Scientist: One aspartate stands out at this site, a helical residue whose negative charge sits right beside a hydrophobic patch. The target is the ATP synthase delta subunit from Nocardioidaceae, or possibly one domain of it: MRGISAKSLVDVLAAVDAAKGKAGDLGAELFGVVSTLDGAPALRRVLTDPSTEAEAKVGLAKQVFGGQIGADTLTVLNAAVSGRWASMRDLTDGLETAGVAAEVAAADAAGELDALETELFEVERIVRSDADLRQVVSDRGIPADAKGALLASILEGKVTGATLALATQAAAARTGSFEKVLSTFGETVAARRSRLLAEVRVAYDLADAEKTRLAKALAKKYGRDVHLNIVVDPSVVGGIAVSVGDEVVDGTMSTRLEVARRRLAG

The starting binder is a nanobody, numbered sequentially rather than by an antibody scheme: QVQLVESGGGLVQPGGSLRLSCVDSRSSIIISRTNWYRQAPGKERELVAALIFPGRTKYADSVKGRFTISRDNAKNTVYLQMRDLKPEDTAVYYCNLRIFASREPDPWGQGTQVTVSS

Co-folded model of the target and the binder:
């Protein structure tokens, strides 16, 4: 995903991060939205039409989905429909990516990230080792919900909820074969484990736009994705202090401090 | 333990009909396919019909149009409806399950005799 769609995806993923994995249903609800949109081309067209006002798209999304999804899911969906997408497909692929990120974040919050990584590998191995199961998951004539129900029946009670949700979604094979999609989800889990954590101590809480800019600046500096843990501490001299791991952030701080200071001072 | 019980065999005249049943006692097991095989005296077992998840069917050429496989999920029973029976259909008929992701041997029933008098 590239260009304007990639920019919109960043905003969608920021909304997922803001939910902090507290809504256990966020991933499942996003996958449900993707499924509905895959079956509704007219709705996808309206929600991606750049000539339609963002407020109108948000209103339509709430009208269609608002009674079926929670507040956190609606917030993520609103971020998606407010963004610009190069195609209708990029919107739904972006929402699927958000659902995956939500499941991975929920597993991380539950201390289940290691289990999730191991279990995704085991699911791939189970499917690879059973010729009948391989045939079913690869058969485009079999509906995705039937494949998902089959995997659920095999896996239920044996894997974490995140593993079951991701294996079920991989059976939809939206972005490639089951095996390719499941491998991609495993890469997302691995990236979560490798993501740098930054503690940001500030005198006043940062606006979402400021958080996004700071995370991007740190990611550019370190060559890896950065997750911000914001600690509001009125005693912070200079308005902001940033550390990544055990390391205090060096002299490139001046640009990021200027942005944060400008926003915090008013 | 898996317990498969075939029934419905018997003696029938050419052109007659029989319905074989295979009862599967395990409702929590995910079955990839249910097969009907037959074995005539001095011959190897041959596949006659299969019911393949999620509901596809396959038939041996020798029985197409005459035999129909179906499942009643509420009773965990698979049926083989045999019509227009011929002397060459005389055999012991067996049902067999393949179970998704199982490491156990595929279970077989004991068989039911079908005899078509010439």
């Amino acid at each position: 995903m590239r260009g304007i769609s990639a920019k919109s995806l960043v905003d969608v993923l920021a909304a997922v991060d803001a939910a902090k994995g507290k809504a256990g249903d966020l991933g499942a609800e996003l996958f449900g939205v993707v499924s509905t949109l895959d079956g509704a081309p007219a709705l996808r067209r309206v929600l991606t039409d750049p000539s339609t006002e963002a407020e109108a798209k948000v209103g339509l999304a709430k009208q269609v989905f608002g009674g079926q999804i929670g507040a956190d899911t609606l917030t993520v969906l609103n971020a998606a429909v407010s963004g610009r997408w190069a195609s209708m497909r990029d919107l739904t692929d972006g929402l699927e990516t958000a659902g995956v990120a939500a499941e991975v974040a929920a597993a991380d919050a539950a201390g289940e990230l290691d289990a999730l990584e191991t279990e995704l590998f085991e699911v791939e191995r189970i499917v690879r080792s059973d010729a009948d199961l391989r045939q079913v998951v690869s058969d485009r004539g079999i509906p995705a919900d039937a494949k998902g129900a089959l995997l659920a029946s095999i896996l239920e009670g044996k894997v974490t909820g995140a593993t079951l949700a991701l294996a079920t979604q991989a059976a939809a094979a939206r972005t490639g074969s089951f095996e390719k999609v499941l491998s991609t989800f495993g890469e997302t889990v691995a990236a979560r484990r490798s993501r740098l954590l930054a503690e940001v101590r500030v005198a006043y809480d940062l606006a979402d736009a400021e958080k996004t800019r700071l995370a991007k600046a740190l990611a550019k500096k370190y060559g890896r994705d950065v997750h911000l843990n914001i600690v509001v501490d009125p005693s912070v001299v200079g308005g902001i202090a940033v550390s990544v791991g055990d390391e205090v952030v060096d002299g490139t701080m001046s640009t990021r401090l200027e942005v944060a200071r400008r926003r915090l001072a008013g | 333990q898996v317990q498969l019980v075939e029934s419905g065999g018997g003696l029938v005249q050419p052109g007659g009909s029989l319905r074989l049943s295979c009862v599967d006692s395990r409702s929590s097991i995910i079955i990839s396919r249910t097969n009907w095989y037959r074995q005539a005296p001095g011959k190897e077992r041959e596949l006659v019909a299969a019911l393949i998840f999620p509901g596809r069917t396959k038939y041996a050429d020798s029985v197409k149009g005459r035999f129909t496989i179906s499942r009643d999920n509420a009773k965990n029973t698979v049926y083989l409806q045999m019509r227009d029976l011929k002397p060459e259909d005389t055999a012991v008929y067996y049902c067999n399950l393949r179970i998704f992701a199982s490491r156990e041997p595929d279970p077989w029933g004991q068989g039911t005799q079908v005899t078509v008098s010439s």

Colleague: That aspartate is target D132, and the neighbouring patch includes L133, V136, L150 and I154. All the structures and binding effects we discuss are computed, not measured.

Scientist: Take the binder's I to Q at position 30, F to P at 100 and A to Q at 101. I30 in CDR1 rests against target L150 and S153. In CDR3, F100 covers D132 and the patch, while A101's backbone hydrogen-bonds to target D130. Is the target predicted to be bound less tightly?

Colleague: Yes, far less tightly, by prediction, and no reliable pose emerges. Proline removes a broad aromatic surface and constrains the loop, though any of the three could contribute.

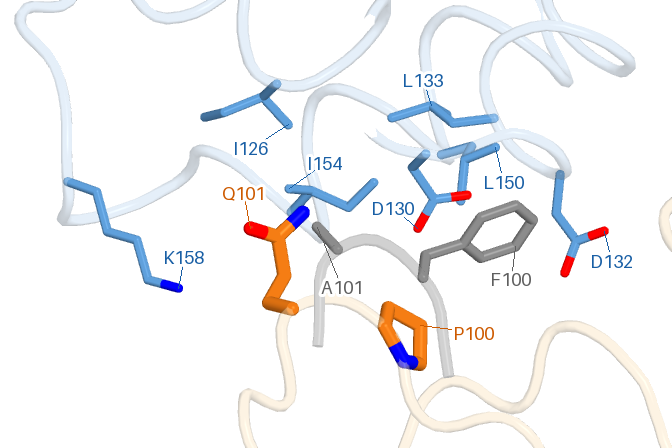
F to P at 100 and A to Q at 101, overlaid on the earlier pose near target D130, D132 and I154, with old side chains gray, new ones orange and target residues blue. Only one of the repeated predictions is pictured each time, with dashes for its possible hydrogen bonds; the text follows the consensus of the predictions, so the two can differ.

Scientist: Tell me whether R to H at position 98, with A to W at 101, affects predicted binding. R98 in CDR3 only grazes target D132, and A101 has its backbone bond.

Colleague: It seems to: predicted binding weakens greatly, leaving the placement uncertain. Perhaps this pose cannot accommodate a bulky indole, or misses arginine's charge.

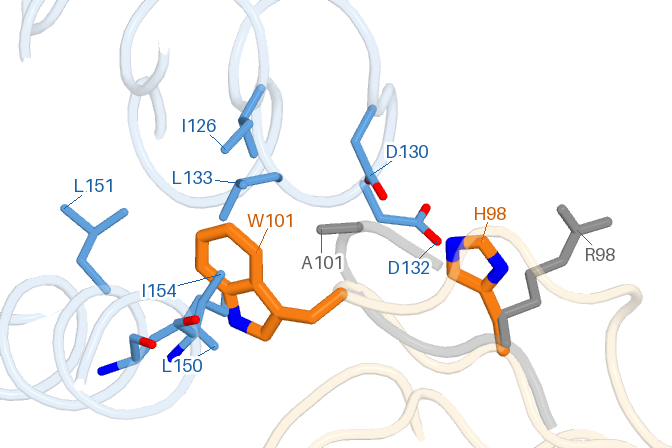
R to H at 98 and A to W at 101, overlaid on the earlier pose near target I126, D130 and D132.

Scientist: What is the expected outcome of I to S at position 30 with F to V at 53? Both touch target L150, and F53, in CDR2, also meets V136.

Colleague: Probably diminished binding, with no dependable pose. Shrinking both side chains may leave too little cover over L150 in this background.

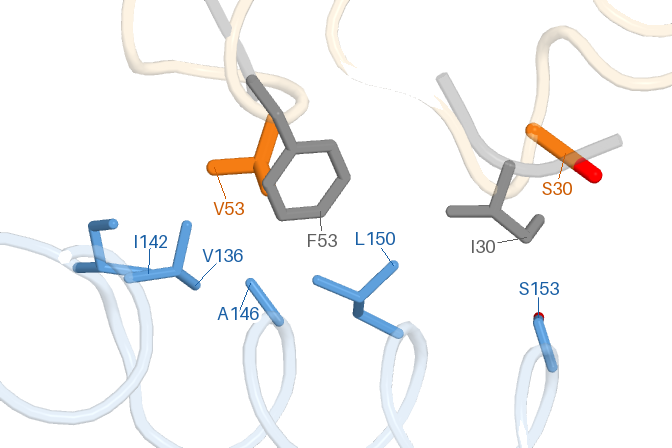
I to S at 30 and F to V at 53, near target V136, L150 and S153.

Scientist: Determine whether computed binding rises after I to S at position 30 with A to W at 101, where the original residues contact target L150, S153 and D130.

Colleague: No, it falls sharply in the prediction. The binder's position is unresolved, so contacts cannot apportion the loss.

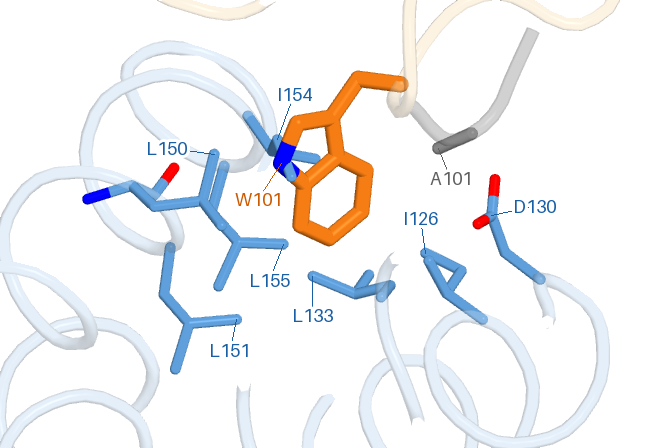
A to W at 101, overlaid on the earlier pose near target I126, D130 and I154.

Scientist: Next come F to Y at position 53, F to L at 100 and A to V at 101. Both phenylalanines lie on target V136 and L150, and A101 bonds to D130. Is this variant expected to retain less affinity than the incumbent, our best so far?

Colleague: Yes, it is predicted to retain much less, and it finds no convincing pose. The substitutions look mild, but an added hydroxyl and altered shapes may spoil a close fit.

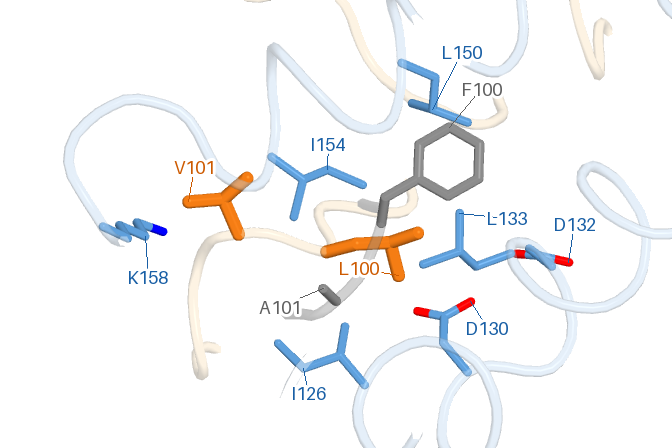
F to L at 100 and A to V at 101, overlaid on the earlier pose near target D130, L133 and L150.

Scientist: Do F to A at position 53 and R to P at 56 gain predicted affinity? In CDR2, F53 covers target V136 and L150, and R56 forms a salt bridge with D139.

Colleague: No, they greatly reduce modelled affinity, and the pose is unreliable. Losing both ring and charge, with proline stiffening the loop, is a plausible cause.

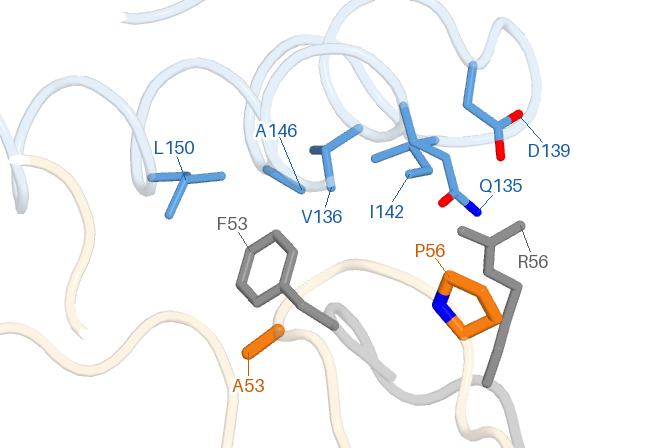
F to A at 53 and R to P at 56, near target V136, D139 and L150.

Scientist: Is the target expected to be bound less tightly after I to A at position 31, R to W at 56 and A to W at 101? I31 has no lasting contact, while the others hold target D139 and D130.

Colleague: No, about equally tightly, by prediction, so the starting design stays. The pose shifts: W56 meets target V136 and I142, and A31 brushes S153. W101 nestles against target I126, L155, K158 and V159 and hydrogen-bonds to I154's backbone. Binder R33 gains salt bridges to D130 and D132, but binder S32 and F100 let go of D132. Gains and losses may cancel.

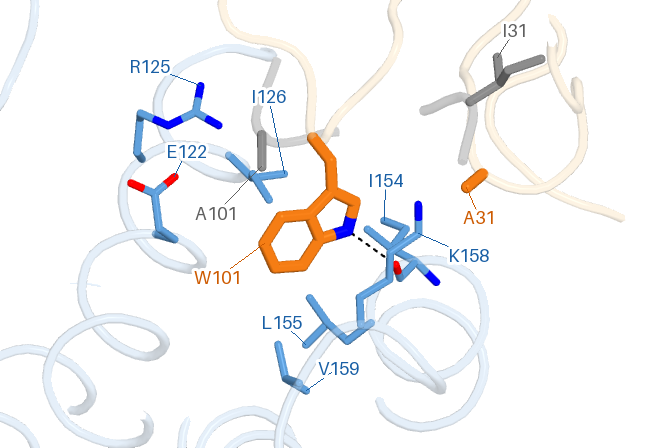
I to A at 31 and A to W at 101, with the old binder overlaid on the new pose, near target I126, I154 and K158.

Scientist: Tell me whether I to L at position 30, R to S at 33 and F to Y at 100 affect modelled binding. I30 touches target L150 and S153, R33 skims D132, and F100 fills the patch.

Colleague: They seem to: computed binding weakens greatly, without a settled pose. Burying tyrosine's hydroxyl could be costly, as could removing a positive charge beside D132.

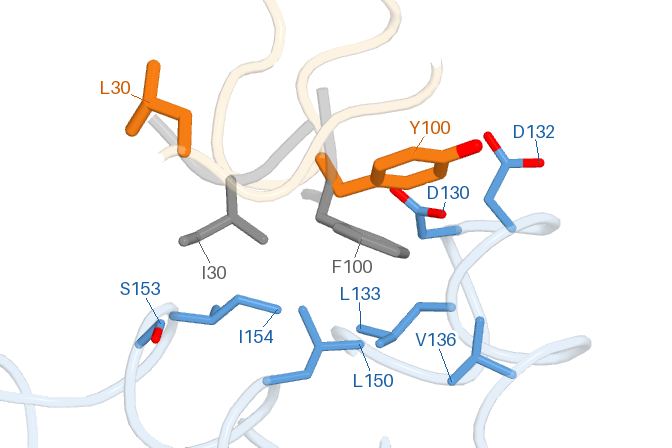
I to L at 30 and F to Y at 100, overlaid on the earlier pose near target D132, L150 and I154.

Scientist: What is expected from F to L at position 53 with F to G at 100, the two rings on target V136 and L150?

Colleague: Probably much diminished binding, and no trustworthy pose. Glycine likely leaves the patch bare and loosens CDR3.

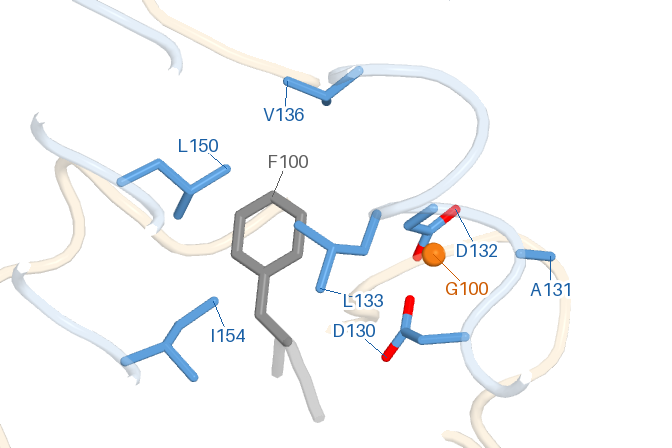
F to G at 100, overlaid on the earlier pose near target L133, L150 and I154.

Scientist: Determine whether predicted binding rises after I to S at position 30 with I to A at 31. Only I30 has steady contacts, with target L150 and S153.

Colleague: Yes, it rises in the prediction, making this the incumbent. S30 and A31 touch that helix only lightly. However, binder R33 gains a salt bridge to target D132 and F53 reaches I142 and A146, while binder S32 releases D132 and F100 leaves V136. A slimmer CDR1 may let the binder settle differently. S30 appeared in weaker variants that kept I31, so context seems to matter.

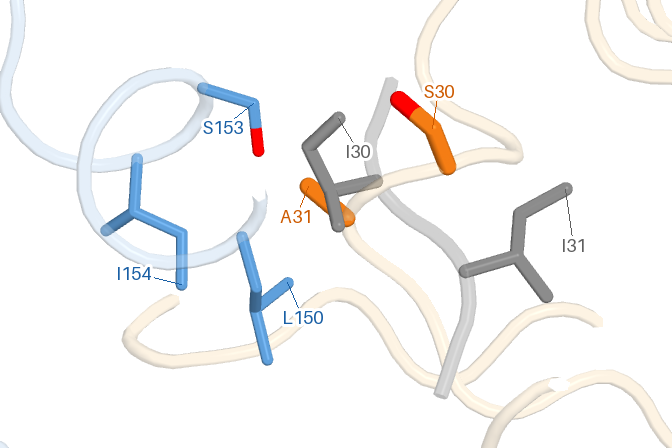
I to S at 30 and I to A at 31, near target L150, S153 and I154.

Scientist: On that background, take R to H at position 98 with A to W at 101. R98 now makes salt bridges to target D130 and D132, and A101 still bonds to D130. Does the variant retain less computed affinity?

Colleague: Yes, far less is predicted, with no credible pose. Both bridges are presumably forfeited, and the indole may not fit this arrangement.

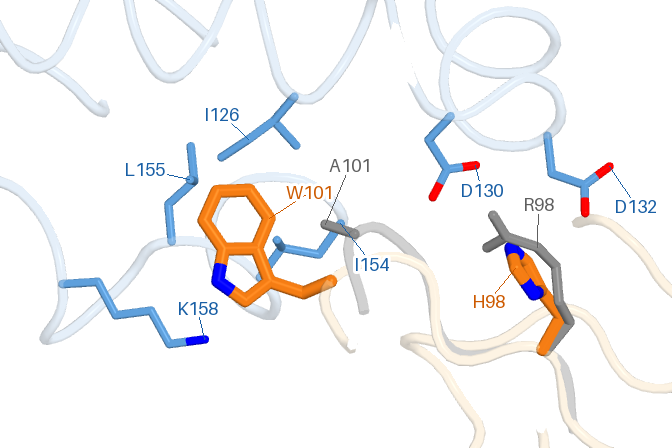
R to H at 98 and A to W at 101, overlaid on the earlier pose near target D130, D132 and K158.

Scientist: Are F to V at position 53 and R to H at 98 expected to gain affinity? F53 spans target V136, I142, A146 and L150, and R98 bridges both aspartates.

Colleague: No, predicted affinity is essentially unchanged, so the incumbent stands. V53 keeps target I142 and L150, and H98 hydrogen-bonds to D130. Binder S30 and A31 engage target S153 and F100 regains V136, perhaps compensating. H98's tolerance here casts suspicion on W101 in the previous variant.

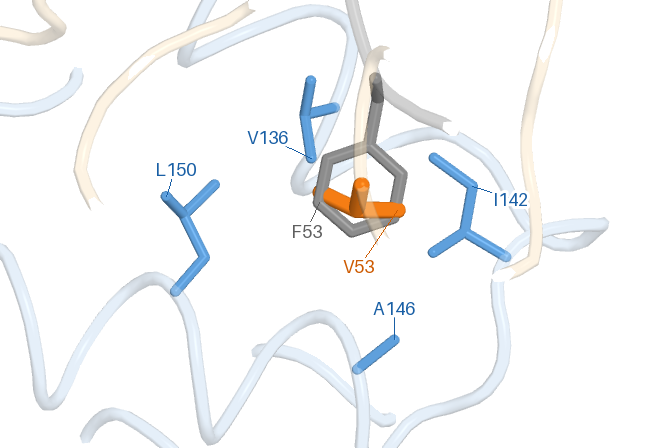
F to V at 53, near target V136, I142, A146 and L150.

Scientist: Is the target predicted to be bound less tightly after I to F at position 29, F to V at 53 and R to W at 56? I29 has no stable contact, F53 spans those four residues, and R56 touches target D139 and I142.

Colleague: No, more tightly in the model, and all three carry forward. W56 lies across target D132, Q135 and V136, hydrogen-bonding to Q135. V53 holds V136, I142 and L150, while F29 makes no steady contact. Binder A31 settles onto target S153 and I154, though A101 loses its D130 bond. The indole's broad face may outweigh an exposed salt bridge, but its contribution isn't isolated.

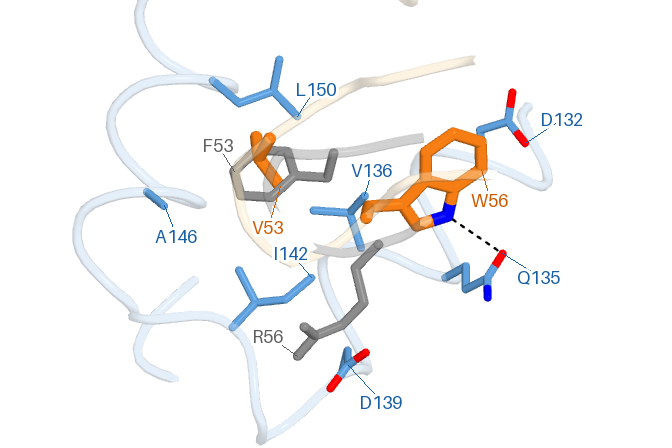
F to V at 53 and R to W at 56, near target Q135, V136 and D139.

Scientist: Tell me whether R to H at position 98 with A to W at 101 affects this incumbent's modelled binding. R98 bridges target D130 and D132, and A101 now rests on I126.

Colleague: It seems to: predicted binding improves, and both are kept. H98 hydrogen-bonds to target D130. W101 contacts I126, I154, L155, K158 and V159, with a backbone hydrogen bond to K158. This pair fared badly twice, so the substitutions at 29, 53 and 56 may position the binder to let the indole reach that hydrophobic surface.

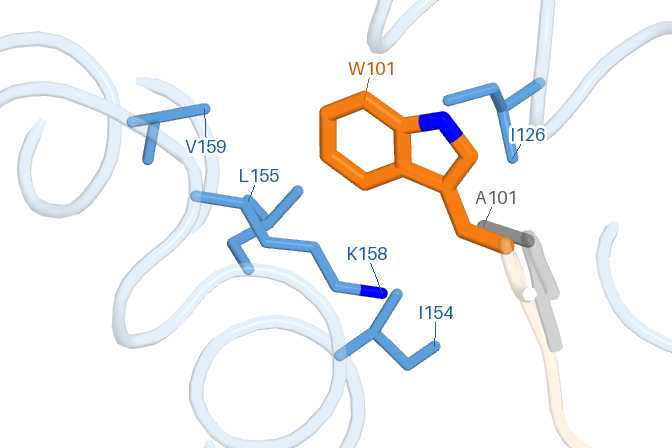
A to W at 101, near target I126, I154, L155, K158 and V159.

Scientist: Which design is best overall?

Colleague: That last variant, predicted to bind far better than the start, with a confidently modelled interface: QVQLVESGGGLVQPGGSLRLSCVDSRSSFSASRTNWYRQAPGKERELVAALIVPGWTKYADSVKGRFTISRDNAKNTVYLQMRDLKPEDTAVYYCNLHIFWSREPDPWGQGTQVTVSS

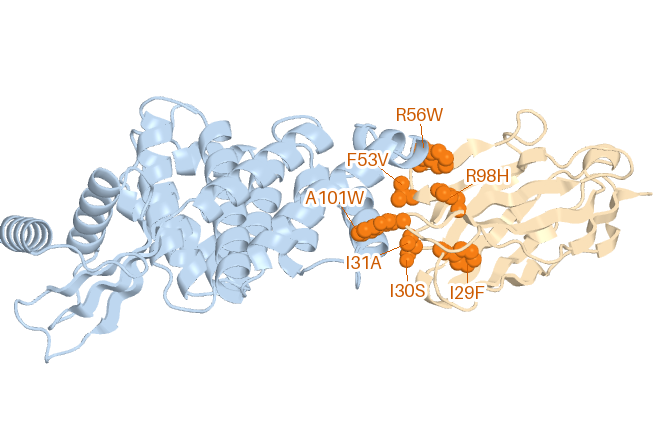
The final complex, with target pale blue, binder pale orange and side chains that differ from the start as orange spheres.

Scientist: What does this target want from a binder?

Colleague: The predictions favor hydrophobic cover with polar partners alongside. Binder F100 sits on target L133, L150 and I154, aliphatic I52 and V53 cover V136 and L150, and a small A31 fits against S153. Tryptophans at 56 and 101 extend the interface toward target Q135 and V159. Binder R33 supplies a positive charge for target D132, and H98 a hydrogen bond for D130.

They argue against replacing F100 or introducing loop prolines, although those substitutions always came with others. They also disfavor adding W101 to an unprepared background: it is tolerated only in variants that also carry A31 and W56.